Target, a polymerase beta nucleotidyltransferase domain-containing protein from bacteria: MRIVTTQYVGQLKTDPLPGDKTTLEDRSLAQITAILAEAFQDKSCSFYLFGSRATGTNNPVSDFDIAIETADDISGELSLAREHLEESNIPYIVDLVDLQATSSEFASKVQQEGFVLWRN

Starting design, a nanobody numbered sequentially along the chain: EVQLVESGGGLVQPGGSLRLSCAASGYSIIGFSMGWYRQAPGKGREFVAAINTGGSTNYADSVKGRFTISRDNSKNTVYLQMNSLRAEDTAVYYCAAWLEVLNRPVYWGQGTQVTVSS

Here is the predicted structure of the unmutated complex.
């Protein structure tokens, strides 16, 4: 999986690649995004990819580590999202972390090493 | 899996207008950047317009001021309003979805034909 750091949100510098195929990891991250976007659609959240995939130290079987930044109570949305991820055909473990339940030091490290996937 | 279906293409006179729609099914588009690309006969596929998850837009220079992209997440749909159409706008128009961190499309529609002819 290739992470591209974009400095200009919504600007595309790359021509479309109609013959270029997405990797299994790319499609898996897209499926994860779709599941989370639906589960959290009524909450104000920011979603970060962190861990080895964000730092580029991952191997082909590494988990997807996703952190959620919010001021809301998301315990229900987390339970629903985890259930949908387990029911999906995504061939990776997806680890969801509510930053409210972590130390400020851990949350800061996620913001330093992670990438924003999207914000509600 | 997200499936994208374009509609609204057709034959139009120069100076006319069309509105393209791209309906997504399977999953919500909320977490995706969305855009339009086009391919004229004998040419490569080129960028037309994009709208990110927060609603910020970007346009190819050739369409600025004439085309407007918008999204309606509640209808799971992206639109392209095309005004002041010219012969050089004739192409198959494709809807695309991508994740900002990858900055390349992960889903494509099958396309809708737009023909601008007098």
């Amino acid at each position: 999986m290739r992470i591209v750091t974009t400095q200009y949100v919504g600007q595309l510098k790359t021509d479309p690649l109609p013959g270029d195929k997405t990797t299994l990891e790319d499609r898996s991250l897209a499926q994860i995004t779709a599941i989370l976007a639906e589960a959290f659609q009524d909450k104000s959240c920011s979603f970060y990819l962190f861990g080895s995939r964000a730092t580029g130290t991952n191997n082909p079987v590494s988990d997807f580590d996703i952190a959620i930044e919010t001021a809301d109570d998301i315990s229900g949305e987390l339970s629903l999202a985890r259930e949908h991820l387990e029911e999906s055909n995504i061939p990776y473990i997806v680890d969801l972390v509510d930053l409210q339940a972590t130390s400020s030091e851990f949350a800061s490290k996620v913001q330093q090493e992670g990438f924003v996937l999207w914000r509600n | 899996e997200v499936q994208l279906v374009e509609s609204g293409g057709g034959l139009v006179q120069p100076g006319g207008s069309l509105r393209l729609s791209c309906a997504a099914s399977g999953y919500s588009i909320i977490g995706f950047s969305m855009g339009w690309y086009r391919q004229a006969p004998g040419k490569g596929r080129e960028f037309v317009a994009a709208i990110n998850t927060g609603g910020s837009t970007n346009y190819a220079d050739s369409v600025k001021g004439r085309f407007t992209i918008s999204r309606d997440n509640s209808k799971n749909t992206v639109y392209l309003q095309m005004n002041s159409l010219r012969a050089e706008d004739t192409a198959v128009y494709y809807c695309a979805a991508w994740l900002e961190v990858l900055n390349r499309p992960v889903y494509w529609g099958q396309g809708t034909q737009v023909t601008v002819s007098s």

Every structure and every verdict on binding here comes from computation, not from an experiment, and any of them may be mistaken.

What happens if two greasy contacts change together, with F32Y in CDR1 and L102F in CDR3? In the starting design, which is the first working design, the binder's F32 packs against the target's A30 and A34, and its L102 lies against the target's D26.

Result: This design ranks far lower than the working design, which stays unchanged. The model finds no trustworthy pose, so there are no new contacts to read. One plausible reason is that tyrosine brings a polar hydroxyl to a spot lined by alanines, though the pair can't be separated.

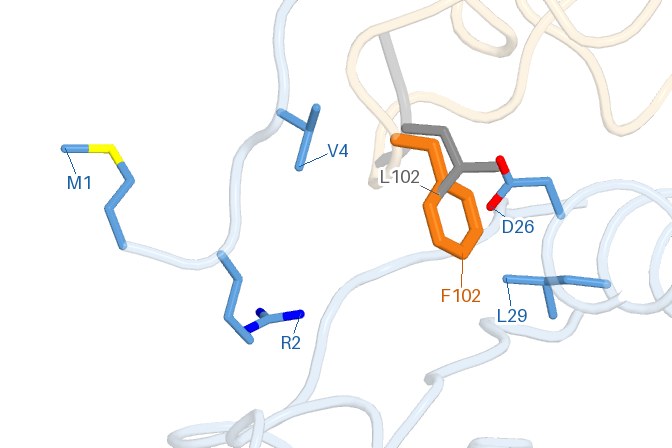
The binder's L102F, with the old side chain in gray, the new one in orange and target residues, including D26 and L29, in blue. The close-ups each come from a single predicted structure, whose polar contacts are dashed; the text counts only contacts that most of the models share.

Does L102 do better as a charged residue, if CDR1 also loses a hydroxyl? The mutations are L102K and Y27F. In the working design, the binder's Y27 packs on the target's A34, while L102 packs on D26.

Result: The pair is strongly disfavored by the calculation, and the working design stands. Again the predicted pose is too uncertain to interpret. Lysine's positive charge might be expected to suit D26, but it replaces a greasy side chain with a charged one, which may cost more than it gains.

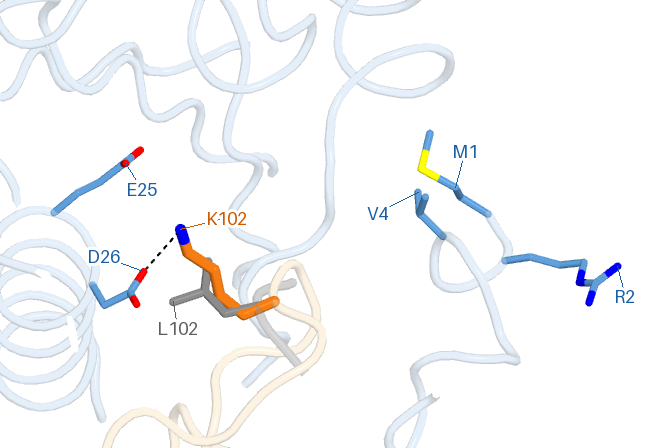
The binder's L102K, shown near the target's R2, E25 and D26.

Can a more flexible greasy residue replace L102? This design combines L102M with N58T in CDR2. L102 packs on the target's D26, and the binder's N58 makes only a light contact with the target's Q11.

Result: Predicted affinity decreases, so neither mutation is kept. M102 still packs on D26 and adds the target's L29, and the binder's V106 gains contact with A30. T58 has no lasting contact with the target. The contacts lost are too minor to explain the drop.

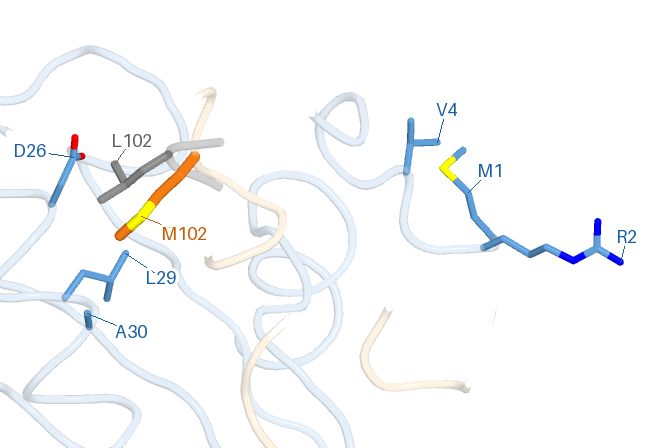
The binder's L102M, shown near the target's D26, L29 and A30.

What if two charged CDR3 residues become greasy, through E100I and R104W? The binder's E100 lightly touches the target's V4, T6 and V9. Its R104 forms a salt bridge with the target's D26, although the target's R2, also positive, is close by.

Result: The change is predicted to diminish binding greatly, and the working design carries on. No dependable pose emerges. Tryptophan can't replace arginine's charge opposite D26, which probably matters, but E100I changes at the same time.

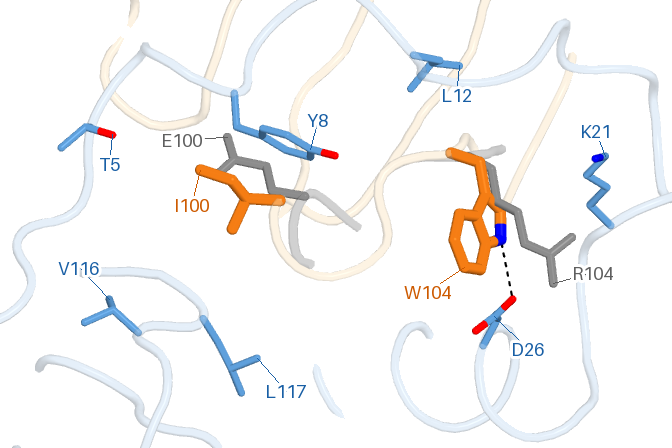
The binder's E100I and R104W, shown near the target's D26, K21 and V116.

Can CDR3 manage with smaller or more polar side chains at N103G and V106T? The binder's N103 packs on the target's V4, and its V106 packs on the target's T22.

Result: This design ranks lower, and both mutations are dropped. The pose shifts. G103 only grazes the target's K13, and T106 has light contact with T22 and A30. Elsewhere, the binder's I30 gains the target's Q41, while Y37 loses L12. Glycine has no side chain to pack with, which may be part of the cost.

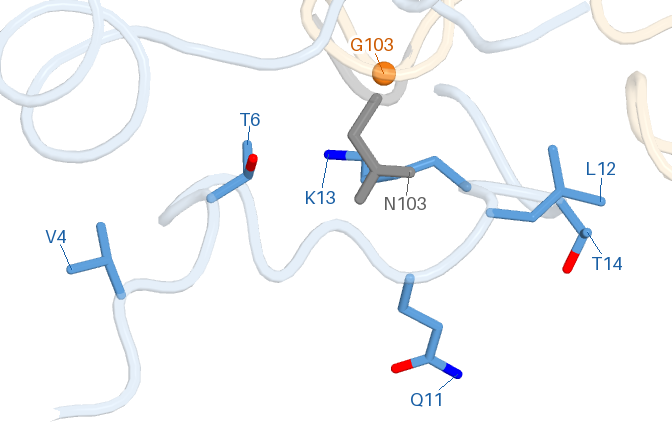
The binder's N103G, shown near the target's V4, L12 and K13.

Is L102M easier to accept beside a different partner, N103S? In the working design, L102 packs on the target's D26 and N103 on its V4.

Result: Predicted affinity decreases sharply, and the working design is kept. The model can't place this variant reliably. Serine is shorter than asparagine and may reach the target less well, but the missing pose leaves that untested.

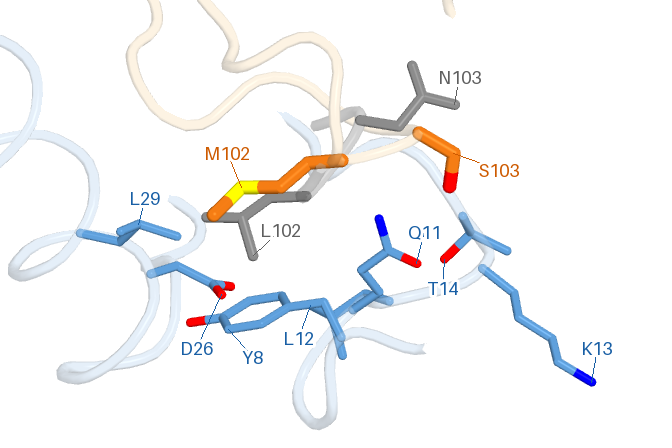
The binder's L102M and N103S, shown near the target's L12, K13 and D26.

What do a much larger side chain and a reversed charge do to CDR3? The mutations are V101W and R104E. The binder's V101 packs on the target's I3 and L117 and shares a backbone-to-backbone hydrogen bond with V4. R104 is salt-bridged to D26.

Result: The calculation strongly disfavors this design, so nothing is carried forward. Its pose is unreliable. Glutamate would put a negative charge near the negative D26, a likely source of repulsion, though the bulk of W101 could also contribute.

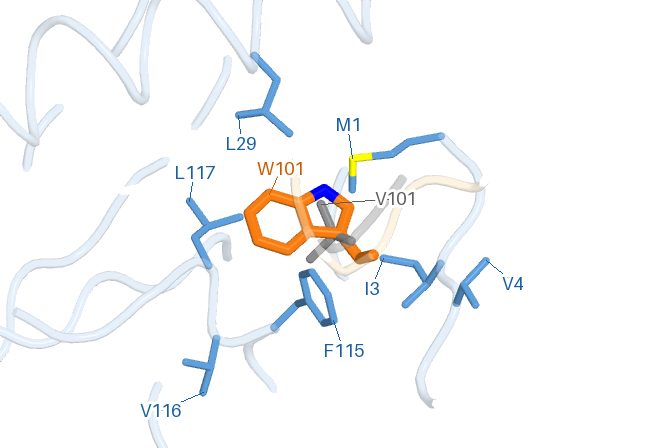
The binder's V101W, shown near the target's I3, V4 and L117.

Is there room for a bigger residue at the edge of CDR2, alongside a change to a CDR3 proline? This design has A50I and P105T. The binder's A50 lightly touches the target's G10, and P105 lightly touches T22.

Result: It ranks far below the working design, which remains in place. The prediction offers no pose worth reading. Isoleucine is much bulkier than alanine and may not fit here, but P105T could be just as responsible.

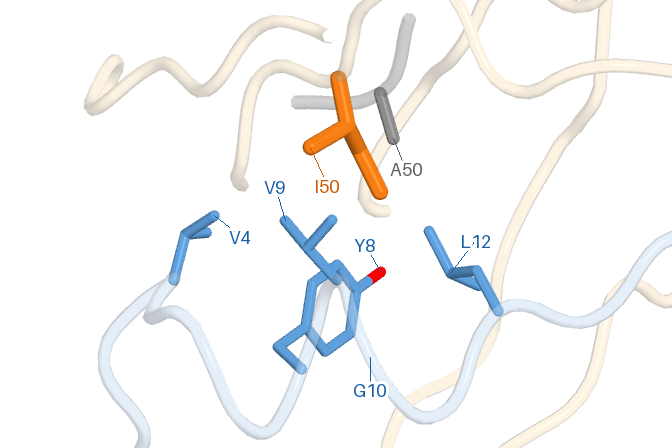
The binder's A50I, shown near the target's V9, G10 and L12.

Does the aromatic ring at W98 matter? Here W98L is paired with V106P, both in CDR3. The binder's W98 packs on the target's L12, and V106 packs on T22.

Result: The pair is predicted to diminish binding by a large margin, and it is set aside. No settled pose comes out of the model. Leucine is greasy too, but smaller and without the flat ring, so it probably covers less of L12. Proline's effect on the loop can't be ruled out.

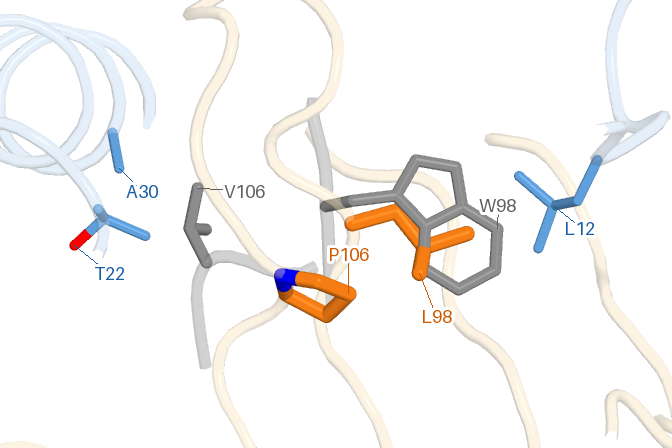
The binder's W98L and V106P, laid onto the earlier design's pose near the target's L12, T22 and A30.

How does F32Y fare when its partner is R104G? The binder's F32 packs on the target's A30 and A34, and R104 makes the salt bridge to D26.

Result: Predicted affinity falls steeply, leaving the working design as it was. There is no reliable pose to compare. Glycine removes the positive charge facing D26, a likely loss, but F32Y has not been tried alone, so its share is unknown.

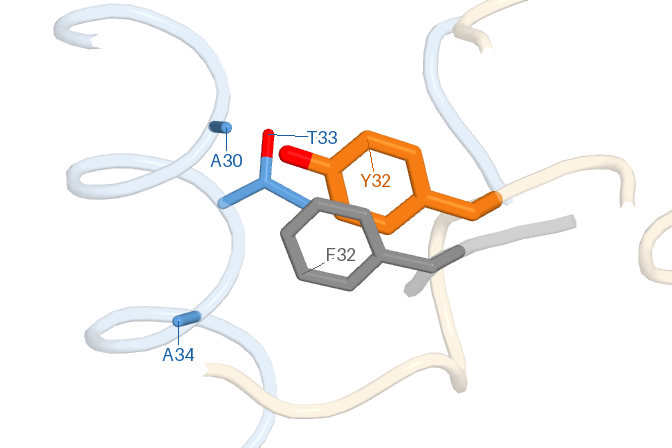
The binder's F32Y, shown near the target's A30, T33 and A34.

What does alanine do at two loop positions, G31A in CDR1 and P105A in CDR3? The binder's G31 lightly touches the target's T33, A37 and W118. P105 has a light contact with T22.

Result: This design is strongly favored by the calculation and becomes the working design, with both mutations carried forward. A31 now packs on W118, and A105 lightly touches L12 and T22. Nearby, the binder's Y27 gains I35, I30 gains W118, and V106 gains A30. Alanine's methyl group gives W118 a small greasy surface that glycine lacks, which may help. The two mutations still can't be credited separately.

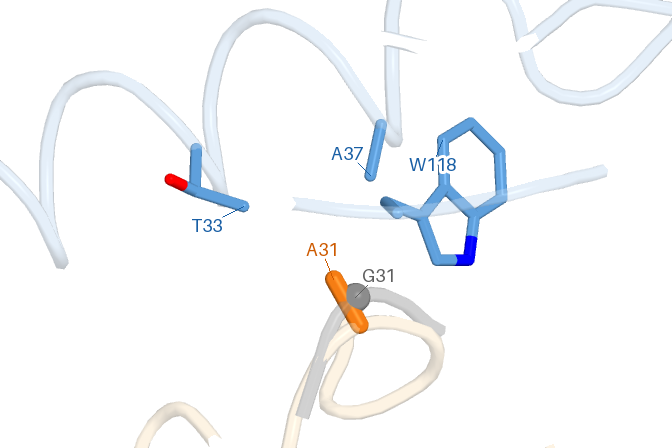
The binder's G31A, shown near the target's T33, A37 and W118.

Would still more greasy bulk in CDR1 help, with I30W and A31V? In the new working design, I30 packs on the target's A37 and W118, and A31 packs on W118.

Result: The design ranks lower, and A31 and I30 both stay. Yet the contacts look richer: W30 packs on A37, W118 and N120, V31 packs on T33, A37 and W118, and A105 gains P16. The one listed loss is W98's contact with G10. The extra bulk may strain the fit, but the contacts alone don't show why the ranking falls.

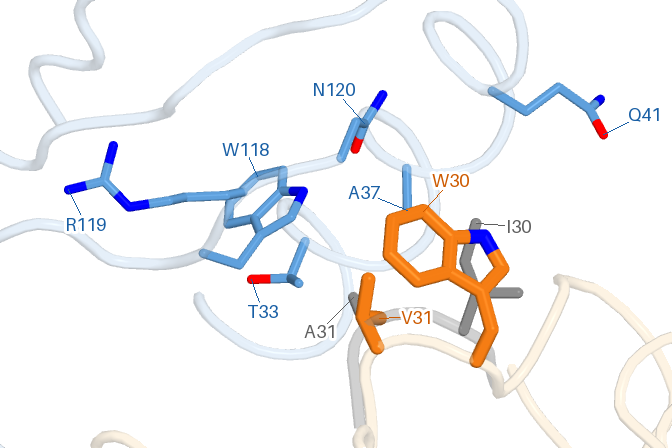
The binder's I30W and A31V, shown near the target's T33, A37, W118 and N120.

Can CDR2 gain from a greasy residue at one position and a smaller polar one at another? The mutations are S56I and N58S. The binder's S56 lightly touches the target's V9, and N58 packs on that same residue.

Result: Predicted affinity is about unchanged, so the mutations are not carried forward. I56 now packs on V9, S58 still does, and the binder's L102 gains M1. A greasier touch on V9 seems to add little here, at least alongside N58S.

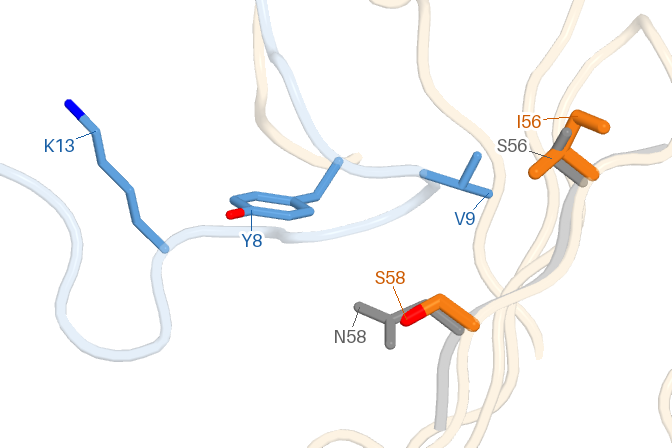
The binder's S56I and N58S, shown near the target's Y8, V9 and K13.

What if CDR1 loses an aromatic ring while CDR3 loses its arginine? This design has Y27L and R104P. The binder's Y27 packs on the target's A34 and I35. In this working design, the side chain of R104 hydrogen-bonds to the backbone of the target's K21.

Result: The change is predicted to weaken binding severely, and the working design stands. The model gives no firm pose. Proline has neither arginine's charge nor its side-chain hydrogen bonding, which probably hurts, though Y27L may add to the damage.

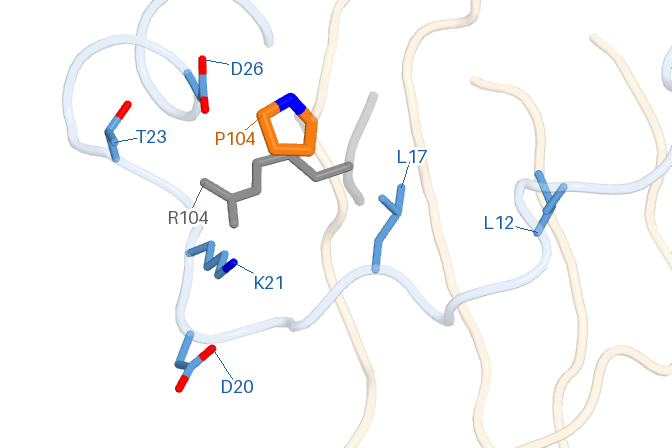
The binder's R104P, shown near the target's K21, T23 and D26.

Can CDR2 make use of a large aromatic residue? N52W is tried with T57V. The binder's N52 packs on the target's V9, and T57 only lightly touches it.

Result: This design ranks higher and becomes the working design, keeping both mutations. The pose shifts: W52 packs on the target's L12 and T14, while V57 has no steady contact. The backbone of the binder's I30 now hydrogen-bonds to W118, and A31 trades W118 for T33 and A34. W98 loses G10. Tryptophan's broad greasy surface plausibly suits L12, but the pair was not split.

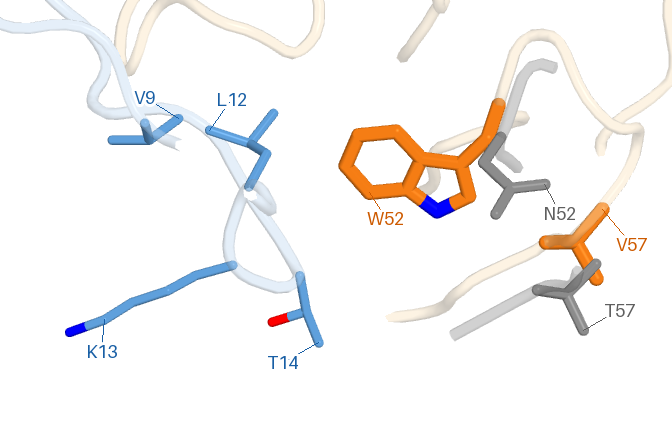
The binder's N52W and T57V, shown near the target's V9, L12 and T14.

Does CDR1 accept a positive charge next to a large ring, with S28K and A31W? The backbone of the binder's S28 hydrogen-bonds to the target's E38, and the residue also packs there. A31 packs on T33 and A34.

Result: The calculation strongly disfavors the pair, so S28 and A31 are retained. K28 only brushes Q41, while W31 packs on A34, A37 and E38. The binder's Y27 loses A34 and I35, and I30 loses A37. A105 gains a backbone hydrogen bond to T22, and V106 gains D26. Tryptophan's size may be crowding its CDR1 neighbors.

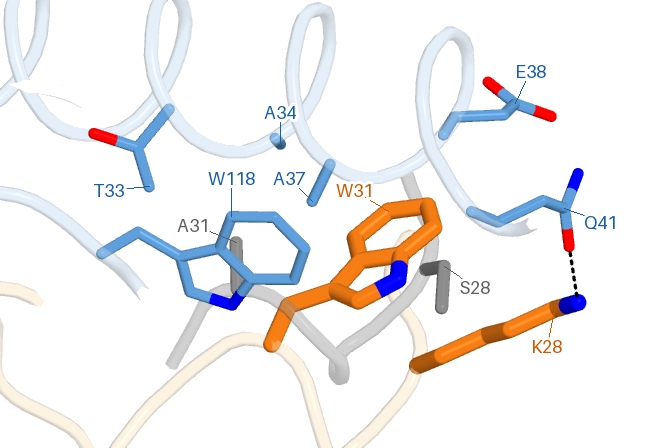
The binder's S28K and A31W, shown near the target's A34, A37, E38 and Q41.

What if polar and greasy roles are swapped at neighboring CDR3 positions, with L102N and N103M? The binder's L102 packs on the target's D26, and N103 lightly touches L17.

Result: The design ranks far lower, and neither mutation is kept. The pose shifts. N102 has only a light contact with D26, while M103 packs on V4. The binder's Y37 gains L12 and W108 gains T14, but A31 loses A34 and R45 loses P18. Swapping greasy leucine for polar asparagine is a likely part of the cost.

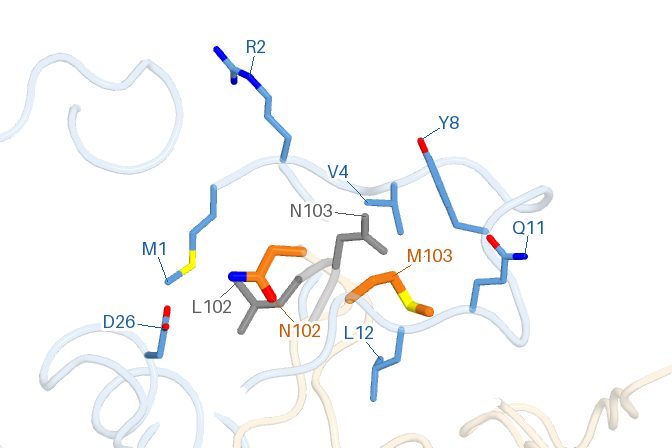
The binder's L102N and N103M, with the old binder laid onto the new pose near the target's V4, L12 and D26.

Can charges replace two small greasy residues, through A31R and V101D? The binder's A31 packs on the target's T33 and A34, and V101 packs on L117.

Result: Predicted affinity drops by a wide margin, and the working design is unchanged. No credible pose is found. Aspartate's charge is a poor match for greasy L117, and arginine is both large and charged where alanine fits, so either could be at fault.

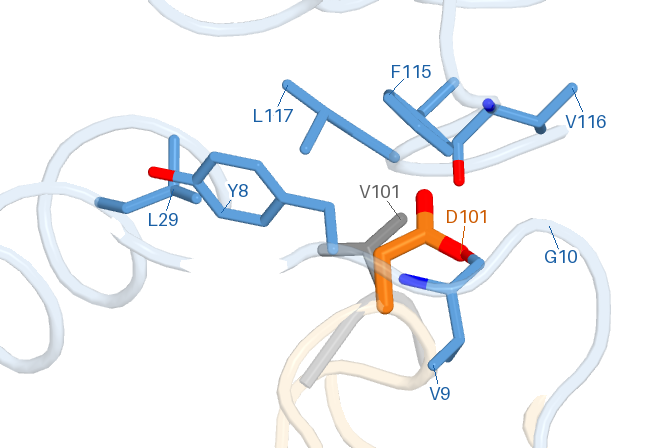
The binder's V101D, laid onto the earlier design's pose near the target's L29, V116 and L117.

The best design overall is the one that added N52W and T57V to G31A and P105A. It ranks far above the start, and its predicted interface is confident: EVQLVESGGGLVQPGGSLRLSCAASGYSIIAFSMGWYRQAPGKGREFVAAIWTGGSVNYADSVKGRFTISRDNSKNTVYLQMNSLRAEDTAVYYCAAWLEVLNRAVYWGQGTQVTVSS

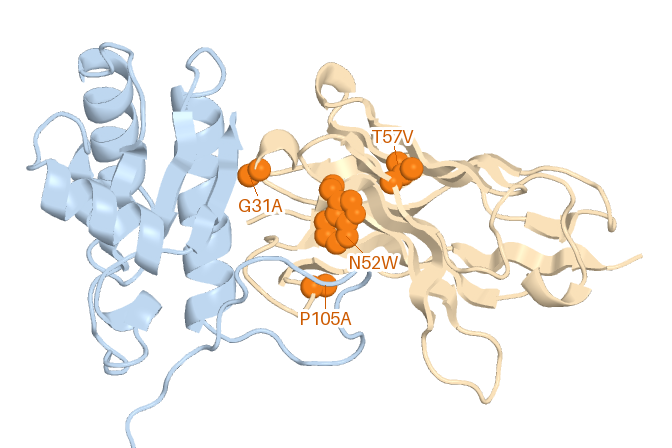
The whole final complex, with the target in pale blue, the binder in pale orange and the side chains that differ from the start as orange spheres.

What does this target want from a binder? The predictions favor a mostly greasy surface with one well-placed positive charge. In CDR1, Y27, I30, A31 and F32 cover the target's helix around A30, A34 and A37, with I30 also reaching W118. Position 31 seems to want something small: alanine is in the best design, while valine, tryptophan and arginine all rank lower in their pairs. F32 is best left as phenylalanine, since both designs with tyrosine there fall far behind.

In CDR2, a large aromatic at position 52 is favored against L12 and T14, though it was tested only with T57V. In CDR3, W98 packs on L12 and P16, L99 on L29, A30 and T33, and V101 on L117. Of these, L99 was never varied. L102 does best as leucine: phenylalanine, lysine, methionine and asparagine all rank lower, always with a partner mutation. R104 should keep its positive charge, which the final model pairs with D26; tryptophan, glutamate, glycine and proline all rank far lower.

The predictions advise against putting charge into the greasy patches, removing the arginine opposite D26, or adding bulk at position 31. They also show that more contacts don't guarantee a better ranking. Because mutations were always tested in pairs, each lesson about a single position remains tentative until that change is tried alone.